# Shaping a nanobody against a DUF2019 protein

The target is a DUF2019 domain-containing protein from Aurantimonas. Its site is mostly helical and mixes nonpolar, acidic and basic side chains.

Target sequence: MTLVSEKNLGGMAVDELLAAYVALCLRQFDANEVEDSRRYNATFPIVMAIETELESRAGDQRRALMGLFDHPNIQVRPQAARACRSVAPVAAAALLEEIRASQRFPQAADAGMWLRGARRDAAKRKH

Starting nanobody: QVQLAETGGGLVQPGGARTLSCAASESISSFELMGWYRQAPGKPRELVAEIDRDGDTEYGDSLKGRFTISRDNAANTVNLQMNNLAPEDTALYYCNAIWSGGFYRSNYWGQGTQVTVSS

Predicted starting complex, target first:
């Protein structure tokens, strides 16, 4: 598979970035099914680069990832919610809580970690 | 790219002790949160312990204070000391780490290390 390069993201339309994002999440799903953490972890530099590119676009186009909140795949939904935490905090937290409660692993564990991380961030800002 | 490697698993007698270590390919200061989860066959993957960049810790509810998580900055590891092990502690133990770059908080997993407490 030819991976999307960080250098090519600036020329992609938002819909193309979303399609690449979904493809990476599905690669994460497949990696989890065969317990291949190396392949799972390797997706994150490009996942993060897509999120950074969307953020840099006018109006913060990370909000376009909210369209993935009802995606049928269990890996796509929580990744999109994680990425939308600052642009749609209430909706993102609600979806992460739903995934945490689903007891489907590892996605429920990921969601729990992200929710606890957000709680820790809020607590530290009060200091 | 970030990779995590667990060591220290194996067979242990009831009442025994074991220390698990998680080595990261990046400095552990690059992670906002690192931790340990465990999963026995057919069971949920559950939090065992986690530690944040400031050293604040959280533990799973059922561990009765038998487990301690710590950072070792010199060794670049996060360690889980497990005492008074019982058969119910038998599981595959996973290290995880949440990368602190930007606002996206990527979550990385290790392959896991098996701990088996003989009955």

All structures and binding effects here are computed estimates, plausible but never measured. Numbering runs sequentially along each chain, without an antibody scheme. Each variant mutates the parent sequence, the best binder so far.

## 1. Positions 104 and 108

What do Y to H at position 104 and Y to R at position 108 do in CDR3?

Predicted binding is far weaker. Binder H104 meets target M48 but lacks tyrosine's hydrogen bond to target E55, while binder R108 leaves target N41 and F44. Either loss could matter.

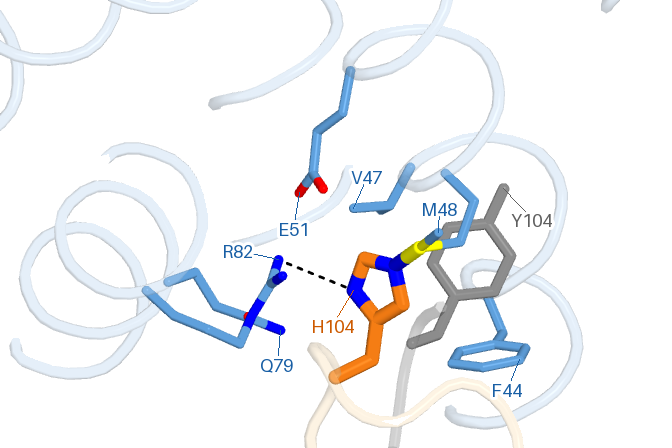
Y to H at position 104 near target M48 and E51, with the old side chain overlaid in gray, the new one orange and target residues blue. Throughout, dashed lines are the polar contacts of just the one model drawn; the discussion ignores those that don't recur across predictions.

## 2. Position 106

How does S to L at position 106, in CDR3, fare?

Predicted binding is about the same, so the parent sequence stays. Serine touches target F44, and leucine also reaches target M48 and R82. Extra nonpolar contact alone apparently adds little here.

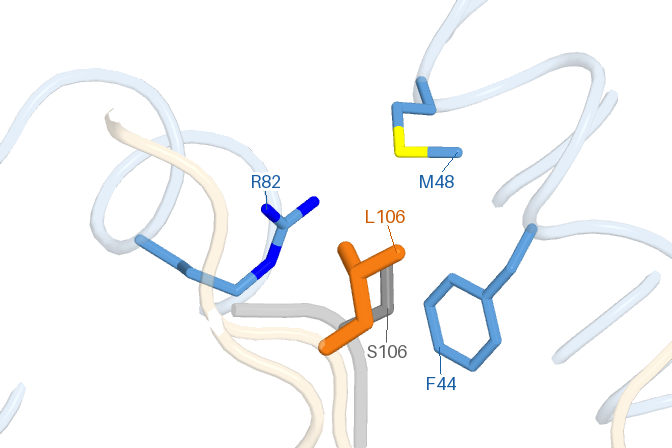
S to L at position 106, with target F44, M48 and R82.

## 3. Positions 96 and 106

What follows from N to V at position 96 and S to N at position 106, both in CDR3?

The pair is predicted to strengthen binding and enters the parent sequence. Binder V96 keeps the contact with target M113, now nonpolar against nonpolar. Binder N106 reaches target M48, as leucine did, but also hydrogen-bonds to target R82. Either mutation may contribute.

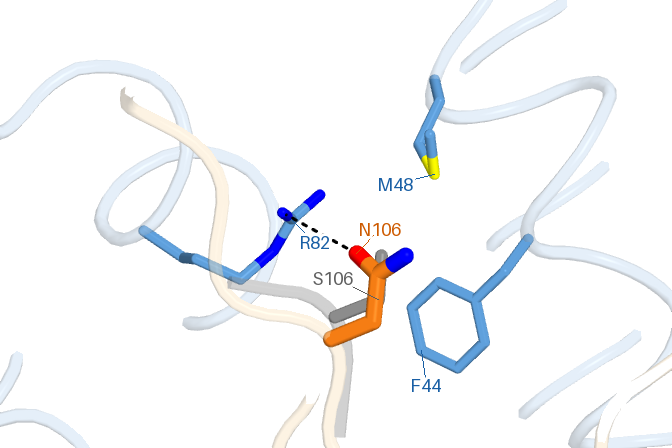
S to N at position 106, with target F44, M48 and R82.

## 4. Positions 103, 105 and 107

What if CDR3 takes F to H at position 103, R to Q at position 105 and N to I at position 107?

Predicted binding is weaker. Neutral Q105 on the binder loses the salt bridge to target D121, and its I107 cannot keep the hydrogen bonds to target D110 and W114. Binder H103 trades contact with target E55 for a backbone hydrogen bond to target R85, apparently insufficient compensation.

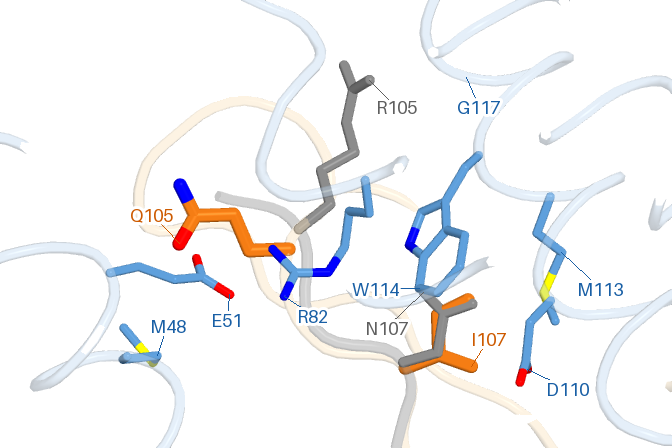
N to I at position 107 and R to Q at position 105, with target R82, D110 and W114.

## 5. Positions 103 and 108

How do F to I at position 103 and Y to W at position 108 fare?

They are predicted to weaken binding greatly. The pose shifts, taking binder residue 103 from target E55 to target F44, M48 and R82. The binder's bulkier W108 finds no lasting contact, whereas tyrosine lay against target N41 and F44.

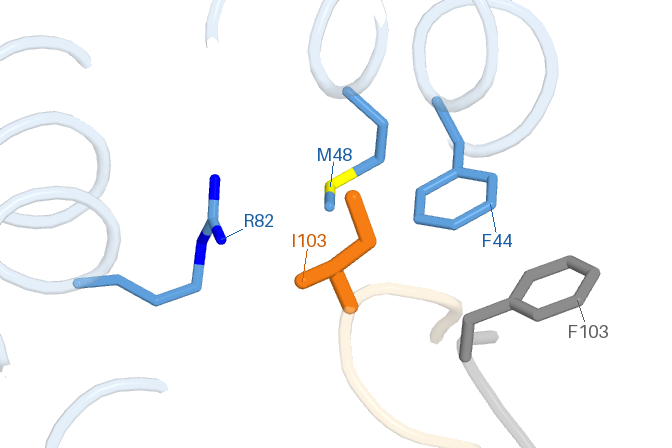
F to I at position 103, old binder overlaid on the new pose, with target F44, M48 and R82.

## 6. Position 106

What does N to R at position 106 do?

Predicted binding is much weaker. The binder adopts a different pose, its arginine only grazing target S37. A long, positive side chain probably fits poorly where asparagine hydrogen-bonded to the target's positive R82.

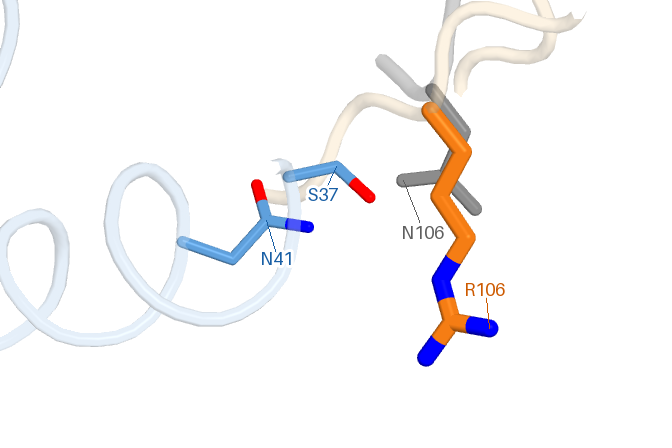
N to R at position 106, old binder overlaid on the new pose, with target S37 and N41.

## 7. Position 103

What about F to I at position 103 alone?

Predicted binding hardly changes, and the mutation is not kept. Isoleucine rests against target E55 as phenylalanine did. This implicates binder W108, alone or in combination, in variant 5's decline.

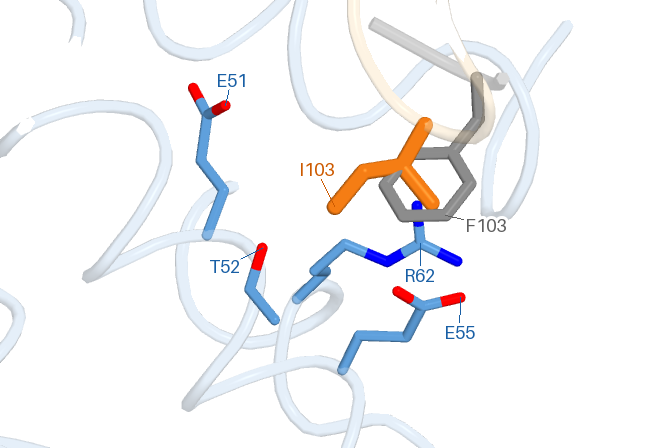
F to I at position 103, with target E51, E55 and R62.

## 8. Positions 50, 96 and 103

How does a variant with E to Q at position 50, V to N at position 96 and F to Y at position 103 compare?

Its predicted binding is far weaker. Neutralizing binder E50, in CDR2, removes salt bridges to target R116 and R120, a plausible cost. However, binder Y103 also leaves target E55, and binder N96 returns a polar group beside target M113, so no cause is isolated.

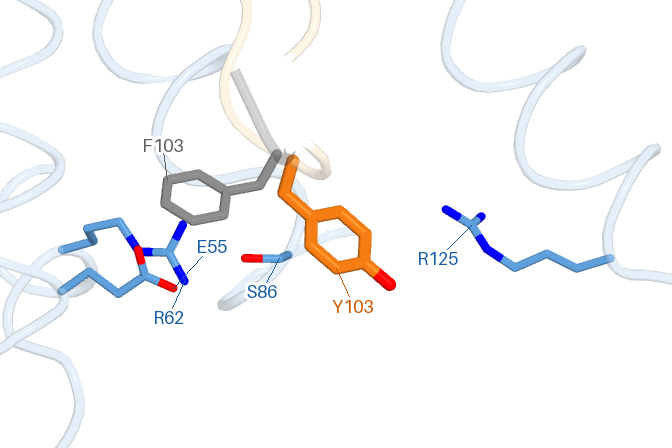
F to Y at position 103, with target E55, R62 and S86.

## 9. Positions 103, 104 and 108

What comes of F to N at position 103, Y to W at position 104 and Y to Q at position 108?

Together they are predicted to weaken binding sharply. Binder N103 only brushes target E55, while binder W104 adds contact with target M48. Binder Q108 still meets target N41 and F44, though without a ring. The contacts do not readily explain so large a drop.

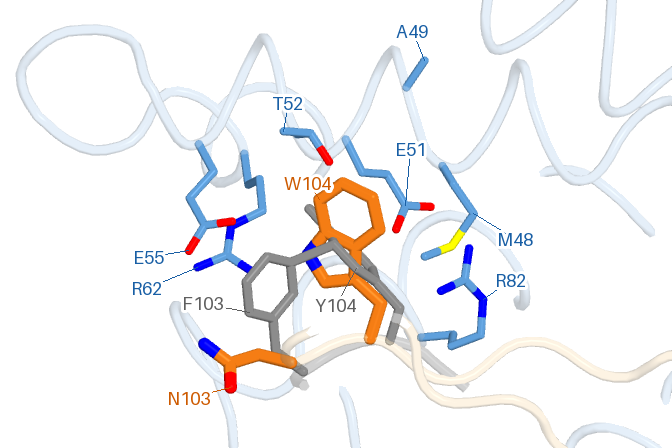
Y to W at position 104 and F to N at position 103, with target M48, E51 and E55.

## 10. Position 104

What does Y to R at position 104 do?

Predicted binding is stronger, and this variant becomes the parent sequence. Tyrosine leaned against target E51, whereas arginine forms salt bridges with target E51 and E55. That attraction seems to outweigh repulsion from target R62 and R82 nearby.

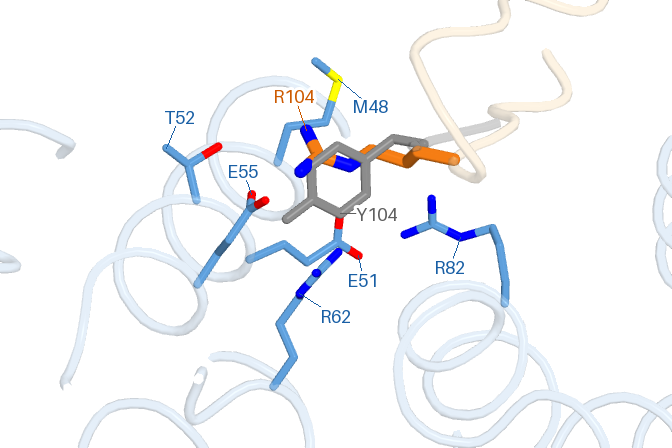
Y to R at position 104, with target E51, E55, R62 and R82.

## 11. Positions 56, 99 and 101

How do D to S at position 56, W to F at position 99 and G to Y at position 101 fare?

They are predicted to strengthen binding, and all carry forward. In CDR3, where glycine had no stable contact, binder Y101 lies against target M48 and hydrogen-bonds to target E51 and R82. Binder F99 retains contact with target M48, and CDR2 position 56 remains unengaged. Tyrosine's ring and hydroxyl plausibly suit this mixed surface, but its contribution is not isolated.

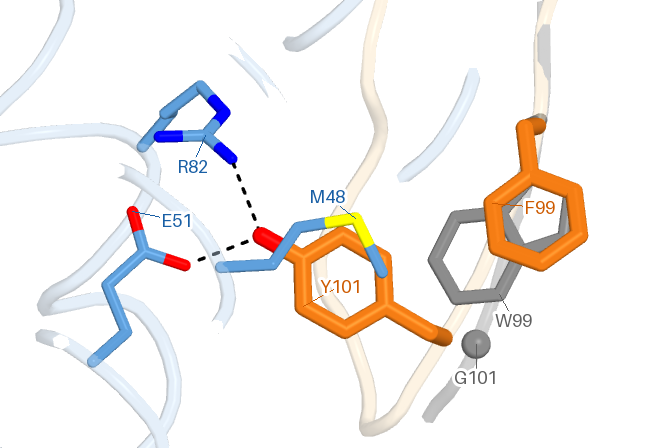
G to Y at position 101 and W to F at position 99, with target M48, E51 and R82.

## 12. Position 98

What is the effect of I to V at position 98, in CDR3?

Predicted binding stays similar, and the parent sequence keeps isoleucine. The shorter valine scarcely reaches target M113, suggesting that close contact from this position is not critical.

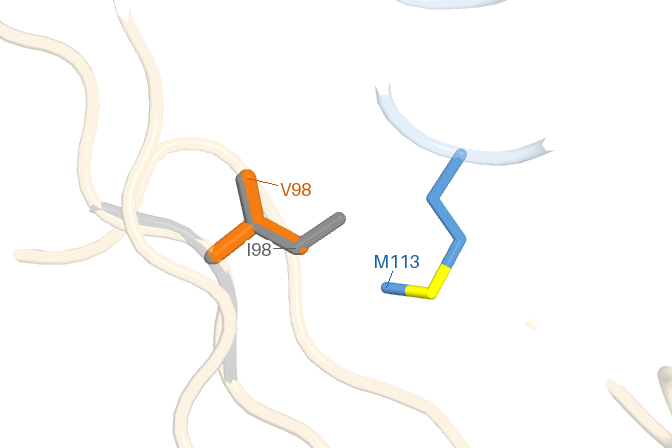
I to V at position 98, with target M113.

## 13. Positions 105, 106 and 107

What follows from R to Y at position 105, N to M at position 106 and N to L at position 107?

Predicted binding is far weaker. Binder Y105 replaces the salt bridge to target D121 with a hydrogen bond. Binder M106 and L107 stay in contact but lose hydrogen bonds to target R82, D110 and W114. This stretch seems to need polar partners.

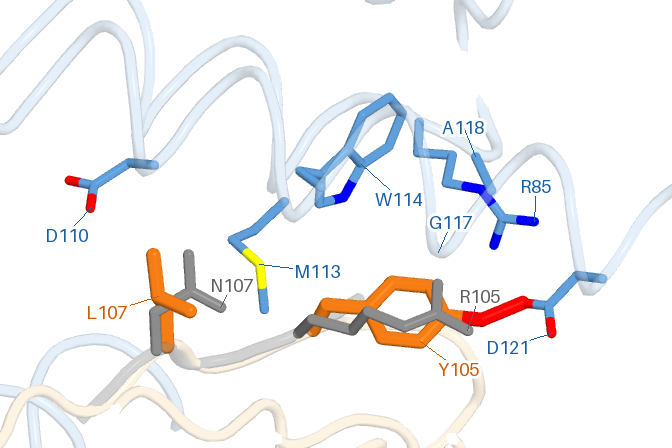
R to Y at position 105 and N to L at position 107, with target D110, W114 and D121.

## 14. Positions 101, 102 and 107

What if CDR3 takes Y to M at position 101, G to D at position 102 and N to I at position 107?

The combination is predicted to weaken binding. Binder M101 loses tyrosine's contacts, and binder I107 again gives up hydrogen bonds to target D110 and W114. A new contact between binder D102 and target M48 apparently cannot compensate.

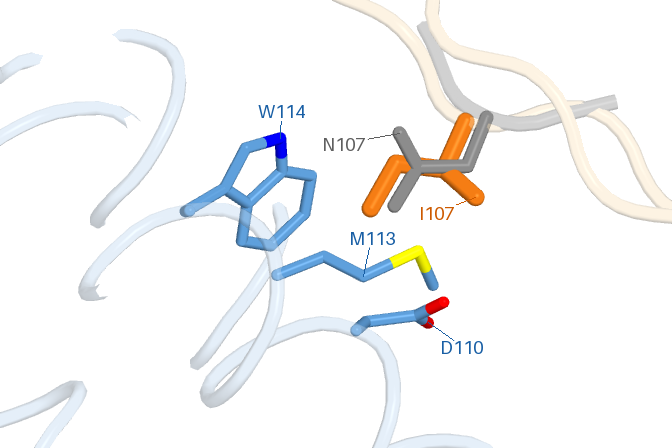
N to I at position 107, with target D110, M113 and W114.

## 15. Positions 33, 99 and 103

How do L to H at position 33, F to W at position 99 and F to L at position 103 compare with the parent sequence?

Predicted binding is essentially unchanged, and none is kept. Binder H33, in CDR1, still touches target R120, while binder W99 only skims target M48. Binder L103 preserves a hydrogen bond to target R85 through its backbone, which may explain the tolerance there.

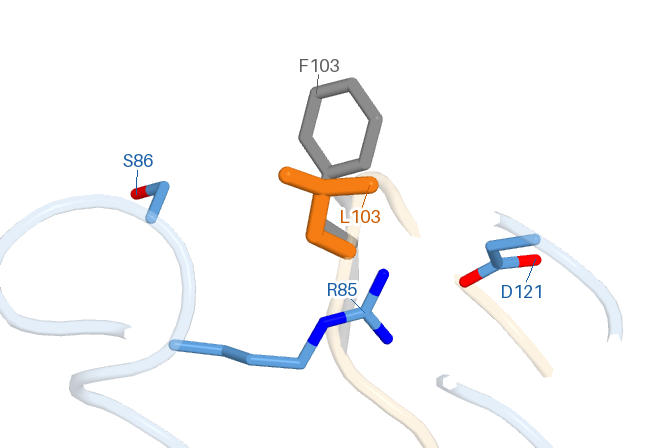
F to L at position 103, with target R85, S86 and D121.

## 16. Positions 50, 98 and 105

What do E to Y at position 50, I to D at position 98 and R to N at position 105 do?

Predicted binding is much weaker. Binder positions 50 and 105 lose their salt bridges to target R116 and D121, respectively, and binder D98 puts a charge near the target's nonpolar M113. Each could contribute.

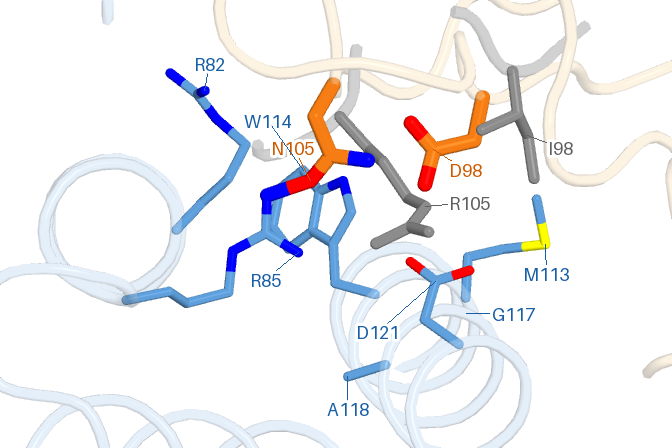
R to N at position 105 and I to D at position 98, with target R85, M113 and D121.

## What this target wants

Variant 11 is the best overall, with far stronger predicted binding than the start. It carries S56, V96, F99, Y101, R104 and N106.

Final sequence: QVQLAETGGGLVQPGGARTLSCAASESISSFELMGWYRQAPGKPRELVAEIDRDGSTEYGDSLKGRFTISRDNAANTVNLQMNNLAPEDTALYYCVAIFSYGFRRNNYWGQGTQVTVSS

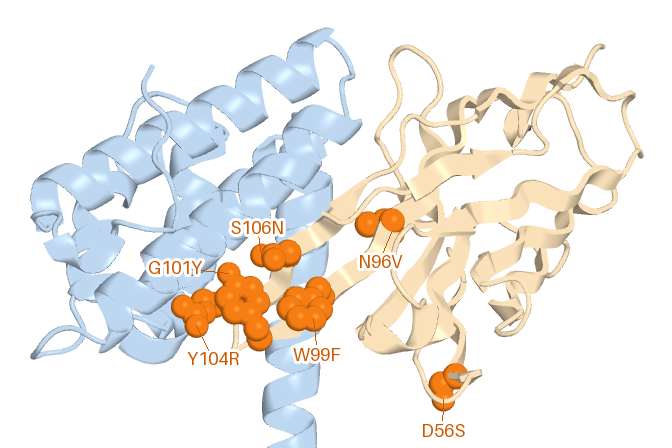
The final complex, target pale blue and binder pale orange, with side chains that differ from the start as orange spheres.

The predictions favor complementary charges: binder R104 against target E51 and E55, binder R105 against target D121, and binder E50 against target R116. Of these, only R104 is tested alone.

They also favor hydrogen-bonding side chains, with binder Y101 and N106 facing target R82, and binder N107 facing target D110 and W114. The binder's nonpolar V96 and I98 cover target M113, its F99 meets target M48, and its Y108 meets target F44. Framework residues Y37 and W109, never mutated, extend the interface.

Binder position 103 tolerates isoleucine or leucine. The predictions argue against arginine at binder position 106 and, from combined mutations only, against replacing Y108, making position 107 nonpolar, or removing the charges at positions 50 and 105.